# Shaping a nanobody against a nitroreductase domain

The starting design is a nanobody (VHH) modelled with all three of its CDR loops resting on the target, a nitroreductase domain-containing protein.

Target: MSADSFLQAVRERRSIYAIGGESPVSDDRIVEIVKEAVKHTPSAFNSQSARVLVLLGEQHHKLWDIAKEILRAIVKEDRFAATEQKLDSFRSGHGSVVFFEDLSVIEGLQAQFPSYQDHFPNWSQQSNGMLQYVIWTALESEGLGASLQHYNPLIDEKVKSTWNLPESWKLIAQMPFGKPTAPAGDKEFKPVDERVKVAK

Starting nanobody: QVQLQESGGGLVQPGGSLRLSCAASGDIRLAFSLGWYRQSPGKQRELVATINHLGIKNHVYSVKGRFTISRENAKNAWYLQMNSLKPEDTGVYYCHALYTPDLDSWGQGTQVTVSS

The predicted pose of the binder on its target:
């Protein structure tokens, strides 16, 4: 197998915000993809510090209802309609993948390897970013659309209490997904030769 | 709506130091990112430094190694330690709290003047 198949998936993955509740693949297939990605995405010192919550059906709706109610309390009344529309668009999707890092793992590595203690938080974020990208690309390769959202830390306490998650889980991102209802917009690329240098 | 108030600005000689503080009326742990911006005369407001809710700091190149952002959740405040000040650092410094792309707060600004 050549890298061309993988690079095709890389080229085709876009931020897709317009999503519907249908799915071209089963919930079991979505969960299988997430588990494969969690298992095989690398992490510094093989920490395996990423944690993932998959929300489907009514649990997916509940996530975005939580965000809506929290933001209703703090966004000015005359601006809340736009916020509500955005949250409702995510709610209209098929599901959400919710990303965390387990801080107990990171703090443990800091204690075990003190000379690297300042690096572990950054490496944790880098590995979580790789996991996000793998899941995003894999879901879109199955015909889903997805985007990354960051309603953390506003929603953290309610999310953890709603799904009885450990206190050590730190919320990193939320990925609503579903059947695309509109294509991604046009994308412009800065000159690649200015971003890649080759030395021989 | 969270209210932000800067303090610690003033007049200082080149090579000197200042420490800016931002006091918030709301819980800063709920902000996605806390930051400092500055506006020099005749220029647009520009980012200086951020510290996000994960503790990750970012400093723009022109201040890296000289300025340090920090936060103190217990005091509901964050800071900009400014060392080795240069005349180019002169401007109005604003603190900023970002909650979502559609929800943020700004301070009123504090003047920093670096001159002999």

Numbering is sequential along each chain and follows no antibody scheme. In CDR1, Phe32 lies against the target's His150 and Pro153. In CDR2, His53 hydrogen-bonds to Asn152 and touches Pro153, Leu54 meets Gln125, Lys170 and Ile172, and Ile56 leans on Gln125. In CDR3, Thr100 contacts the target's Tyr151, Asp102 forms a salt bridge with Lys86, and Leu103 rests on Ile74.

All structures and binding outcomes here are computed, not measured. Each variant is built on and compared with the incumbent, the best design so far.

## CDR1 and the surface around Pro153

Q: What does F32T do?

A: The variant is far inferior by the score. The binder's Phe32 covers the target's His150 and Pro153, whereas with threonine no reliable binding arrangement emerges. A small, polar side chain probably cannot replace the broad face that an aromatic ring offers these two cyclic residues.

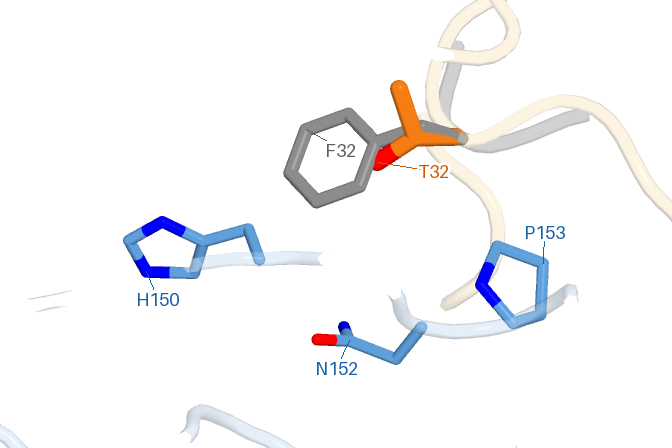
F32T beside the target's His150, Asn152 and Pro153, with the old side chain gray, the new one orange and target residues blue. Throughout, dashed lines are the polar contacts of just the one model drawn; the description keeps to bonds found in a majority of the models.

Q: How does L30F/F32Y compare?

A: It is about level by the score, so the starting design stays. Tyr32 keeps the ring's contacts and adds the target's Asn152. Phe30 reaches Glu157, where leucine only grazed Pro153 and Leu154, and the binder's Asp102 gains a hydrogen bond to Thr83. The extra contacts bring no net benefit.

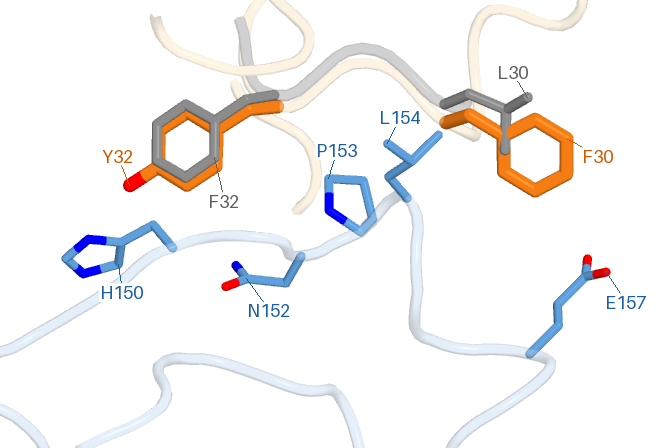
L30F/F32Y with the target's His150, Asn152, Pro153, Leu154 and Glu157.

Q: What about L30F/F32S/D102S?

A: By the score, this is greatly inferior. The serines remove both the ring on the target's Pro153 and the charge paired with Lys86, and the nanobody cannot be placed with confidence. The result echoes F32T, though three simultaneous substitutions leave the cause open.

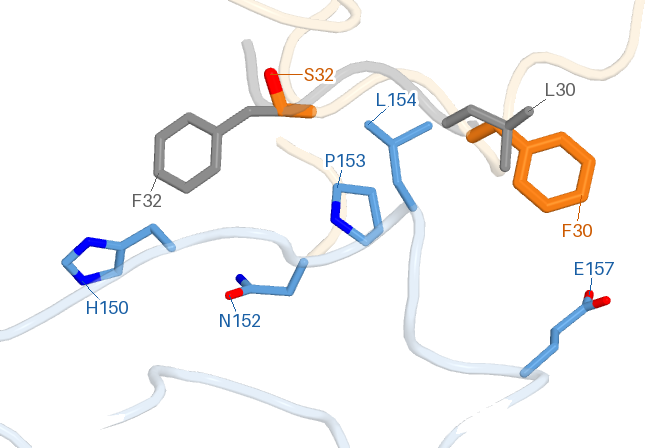
L30F and F32S near the target's His150, Pro153, Leu154 and Glu157.

Q: What comes of R29G/L30V/T100I?

A: The score is essentially unchanged, and nothing is carried forward. Gly29 skims the target's Pro153 as arginine did, and Val30 settles against Leu154. In CDR3, Ile100 keeps Tyr151 and adds Leu71. This hydrophobic patch appears to tolerate a modestly larger, branched side chain.

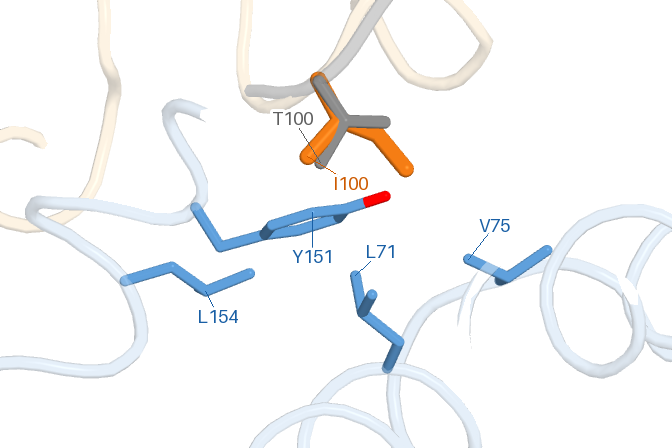
T100I among the target's Leu71, Val75, Tyr151 and Leu154.

## CDR2 and the contacts on either side

Q: How does H53I/L54W/I56T fare?

A: It proves far inferior by the score, with no dependable model of the complex. Isoleucine cannot make His53's hydrogen bond to the target's Asn152, tryptophan needs much more room than Leu54, and threonine offers Gln125 less nonpolar surface than Ile56. Any of these could contribute.

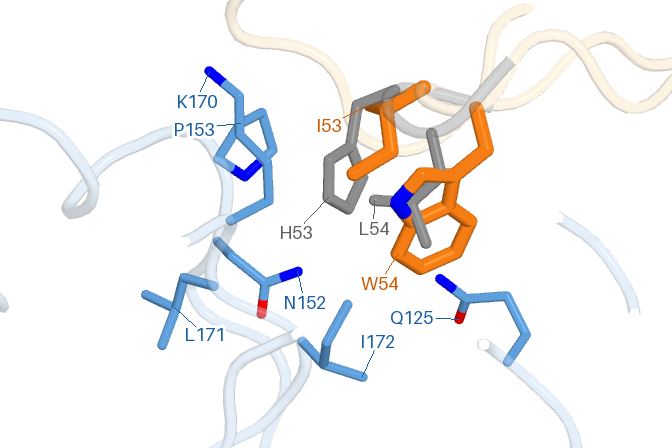
H53I and L54W near the target's Gln125, Asn152, Pro153, Lys170 and Ile172.

Q: What is the effect of F32Y/L103Y?

A: The pair is superior by the score and becomes the incumbent. Tyr32 again adds the target's Asn152 to His150 and Pro153, plausibly because a ring with a polar tip suits this partly polar surface. Tyr103 stays on Ile74, and the binder's Thr100 picks up Leu71. Neither substitution can claim the gain alone, especially as F32Y brought no advantage alongside L30F.

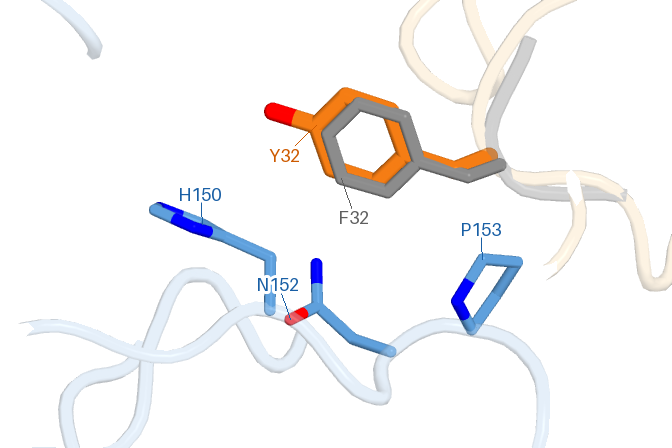
F32Y against the target's His150, Asn152 and Pro153.

Q: What happens with D102P?

A: This variant is inferior by the score, and by a wide margin. In the incumbent, Asp102 touches the target's Thr83 and pairs with Lys86. Proline hardly reaches that lysine, and the nanobody docks differently. The lost charge is a likely cause, although proline's constraint on the CDR3 backbone may also matter.

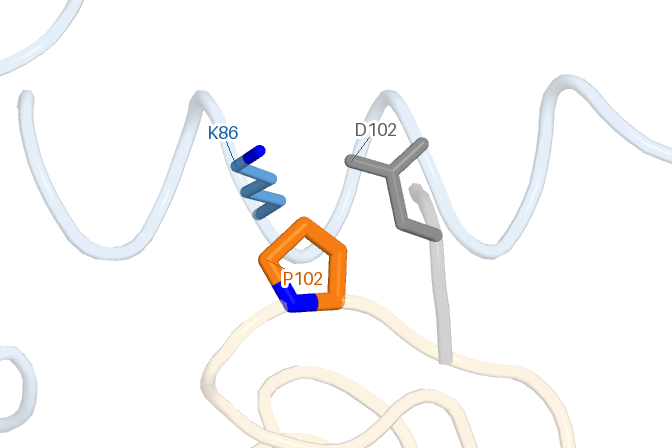
D102P and the target's Lys86, with the old binder laid onto the new pose.

Q: Where does L54Y/Y103W land?

A: The score marks it as inferior. Tyr54 keeps leucine's three partners and adds hydrogen bonds to the target's Asn152 and the backbone of Leu171. Trp103 remains on Ile74, but the binder's Thr100 loses Leu71 and Tyr151. The bulkier indole may disturb CDR3, or the new hydrogen bonds may not repay the cost of stripping water from a hydroxyl.

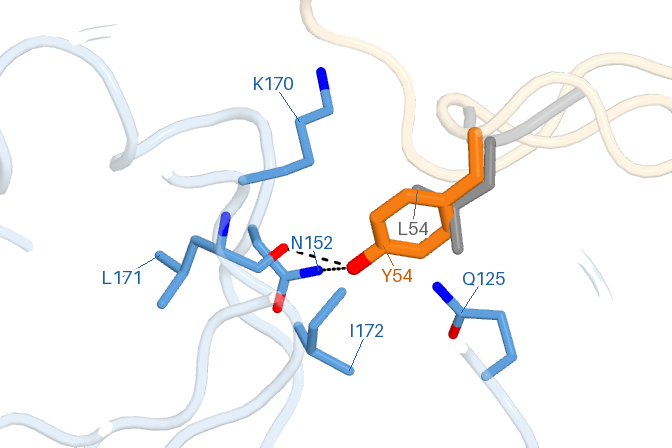
L54Y with the target's Gln125, Asn152, Lys170, Leu171 and Ile172.

Q: And L54F alone?

A: Superior by the score, it joins F32Y/L103Y in the incumbent. Phe54 meets the same target residues as leucine, Gln125, Lys170 and Ile172, while the binder's His53 now also nestles against Asn152. The gain belongs to this one substitution. A flat ring probably fits more fully against the isoleucine and the aliphatic stretches of the glutamine and lysine.

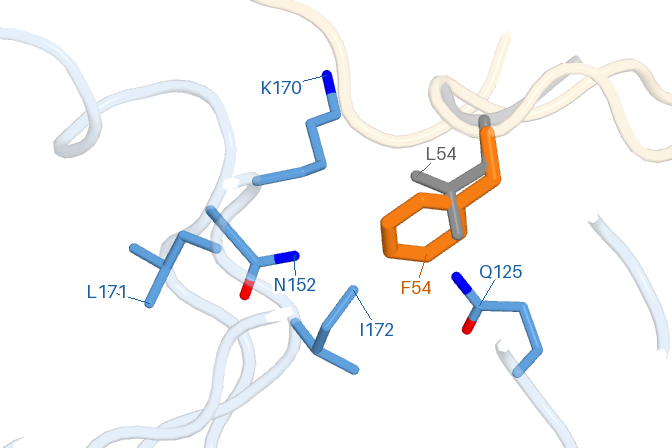
L54F with the target's Gln125, Asn152, Lys170, Leu171 and Ile172.

## Position 100 and the hydrophobic patch

Q: What follows from T100M/P101L/Y103S?

A: The result is much inferior by the score. Thr100 sits only lightly on the target in this incumbent, whereas methionine engages Leu71, Ile74, Val75 and Leu154. Position 101 still has no steady partner, and Ser103 gives up tyrosine's contact with Ile74.

Elsewhere, the binder's Ile56 gains Asn122, but Tyr32 loses His150 and Asn152, and His53 loses a hydrogen bond that the incumbent makes to Lys170. These losses seem to outweigh the fuller patch.

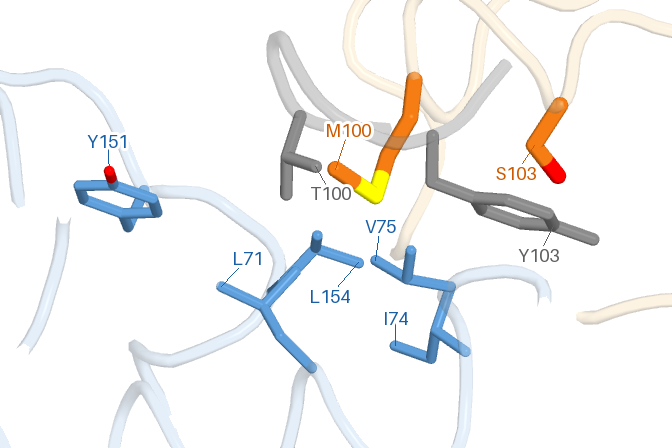
T100M and Y103S beside the target's Leu71, Ile74, Val75, Tyr151 and Leu154.

Q: How does A31D/F54A/T100V do?

A: It is far inferior by the score, and the prediction settles on no convincing complex. Alanine removes the ring lying on the target's Gln125, Lys170 and Ile172, an obvious suspect. Yet Asp31 also brings a charge near the nonpolar Pro153, and Val100 lacks threonine's hydroxyl, so the cause is not isolated.

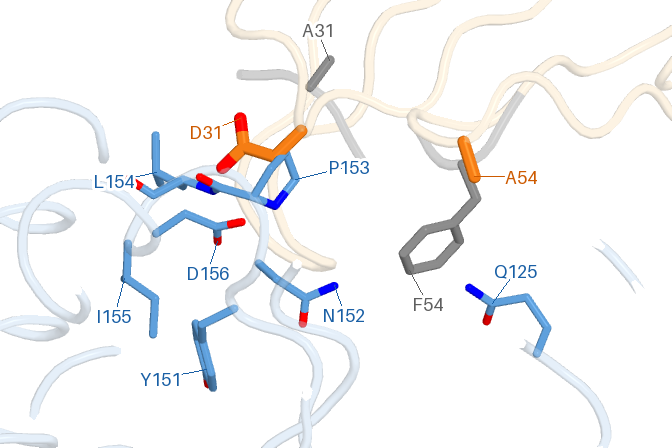
A31D and F54A near the target's Gln125, Asn152, Pro153 and Asp156, with the variant laid onto the earlier design's pose.

Q: What does L30W/T100R bring?

A: This pair comes out inferior by the score. Trp30 trades leucine's contact with the target's Leu154 for Glu157, and Arg100 presses on Leu71, Tyr151 and Leu154, which threonine only brushed. Meanwhile Tyr32 loses His150, His53 loses its bond to Lys170, and Asp102's salt bridge breaks. A long, charged side chain may be an awkward fit in this nonpolar patch.

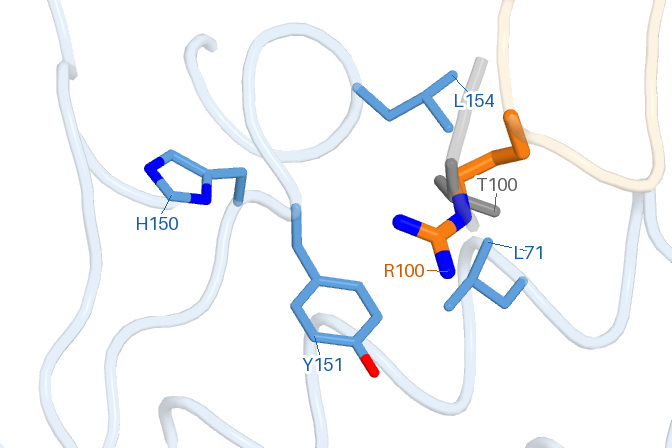
T100R among the target's Leu71, His150, Tyr151 and Leu154.

## The flanking loops, CDR1 and CDR3

Q: What is the outcome of A31L/P101R/Y103L?

A: The variant is superior by the score, and all three substitutions are carried forward. Leu31 grazes the target's Pro153, as alanine did, and Arg101 just reaches Tyr17, where proline had no steady contact. The restored Leu103 rests on Val75, while the binder's Tyr99 takes over Ile74. Covering both hydrophobic helix residues may help, as may freeing the loop from proline, but the contributions cannot be separated.

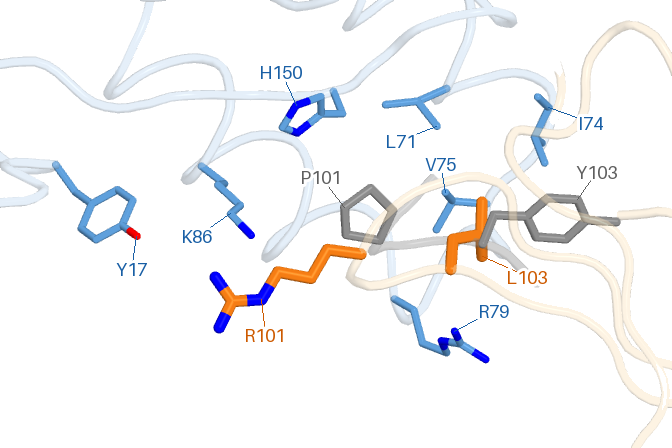
P101R and Y103L near the target's Tyr17, Ile74, Val75, Arg79 and Lys86.

Q: How does L30F/T100W turn out?

A: By the score it is greatly inferior. Phe30, like leucine, scarcely meets the target, while Trp100 adds Leu71 and Leu154 to threonine's contact with Tyr151. The binder's Ile56 gains Gln125, but Tyr32 loses His150 and Asn152, and His53's hydrogen bond to Lys170 gives way to one involving the backbone. Arg101 also ends up near the target's like-charged Lys86. As with methionine and arginine, bulk at position 100 may be shifting the other loops.

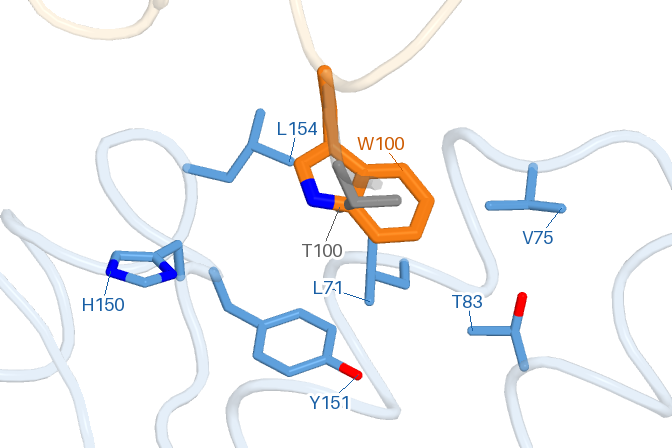
T100W among the target's Leu71, Val75, His150, Tyr151 and Leu154.

Q: What about L31A/Y32F?

A: The variant is inferior by the score, so the incumbent stands. Ala31 still skims the target's Pro153, and Phe32 keeps all three of tyrosine's partners. The binder's Tyr99 moves from Ile74 to Leu154, which might matter, but the contacts at the substituted positions do not explain the drop.

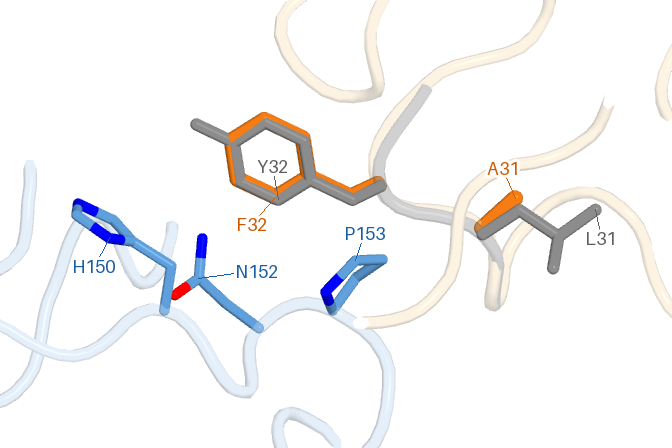
L31A/Y32F with the target's His150, Asn152 and Pro153.

## The interface as a whole

The best design carries A31L/F32Y/L54F/P101R, with position 103 back at its original leucine. It is far superior to the start by the score, and its interface is predicted with confidence.

Final nanobody: QVQLQESGGGLVQPGGSLRLSCAASGDIRLLYSLGWYRQSPGKQRELVATINHFGIKNHVYSVKGRFTISRENAKNAWYLQMNSLKPEDTGVYYCHALYTRDLDSWGQGTQVTVSS

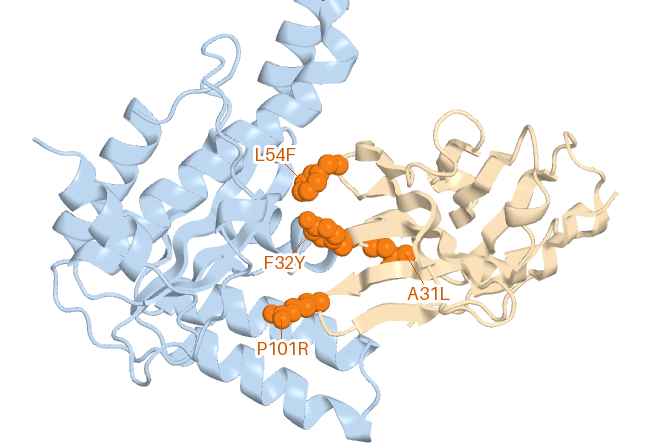
The final complex, with the target pale blue, the binder pale orange and side chains that differ from the start as orange spheres.

The predictions favor an aromatic ring at binder position 32 over the target's His150, Asn152 and Pro153, with tyrosine in the best design. They favor phenylalanine at 54 against Gln125, Lys170 and Ile172, and retain His53 as a hydrogen-bonding partner for Asn152 and Lys170. In CDR3, they support a compact residue at 100 on Tyr151, aspartate at 102 facing Lys86, and hydrophobic cover for Ile74 and Val75 from Tyr99 and Leu103.

The clearest things to avoid are a small polar residue at 32 and proline at 102. Alanine or tryptophan at 54, and methionine, arginine or tryptophan at 100, also fare poorly, though only tested alongside other substitutions. On this target, the predictions tend to disfavor extra contacts that come at the expense of those made by Tyr32, His53 and Asp102.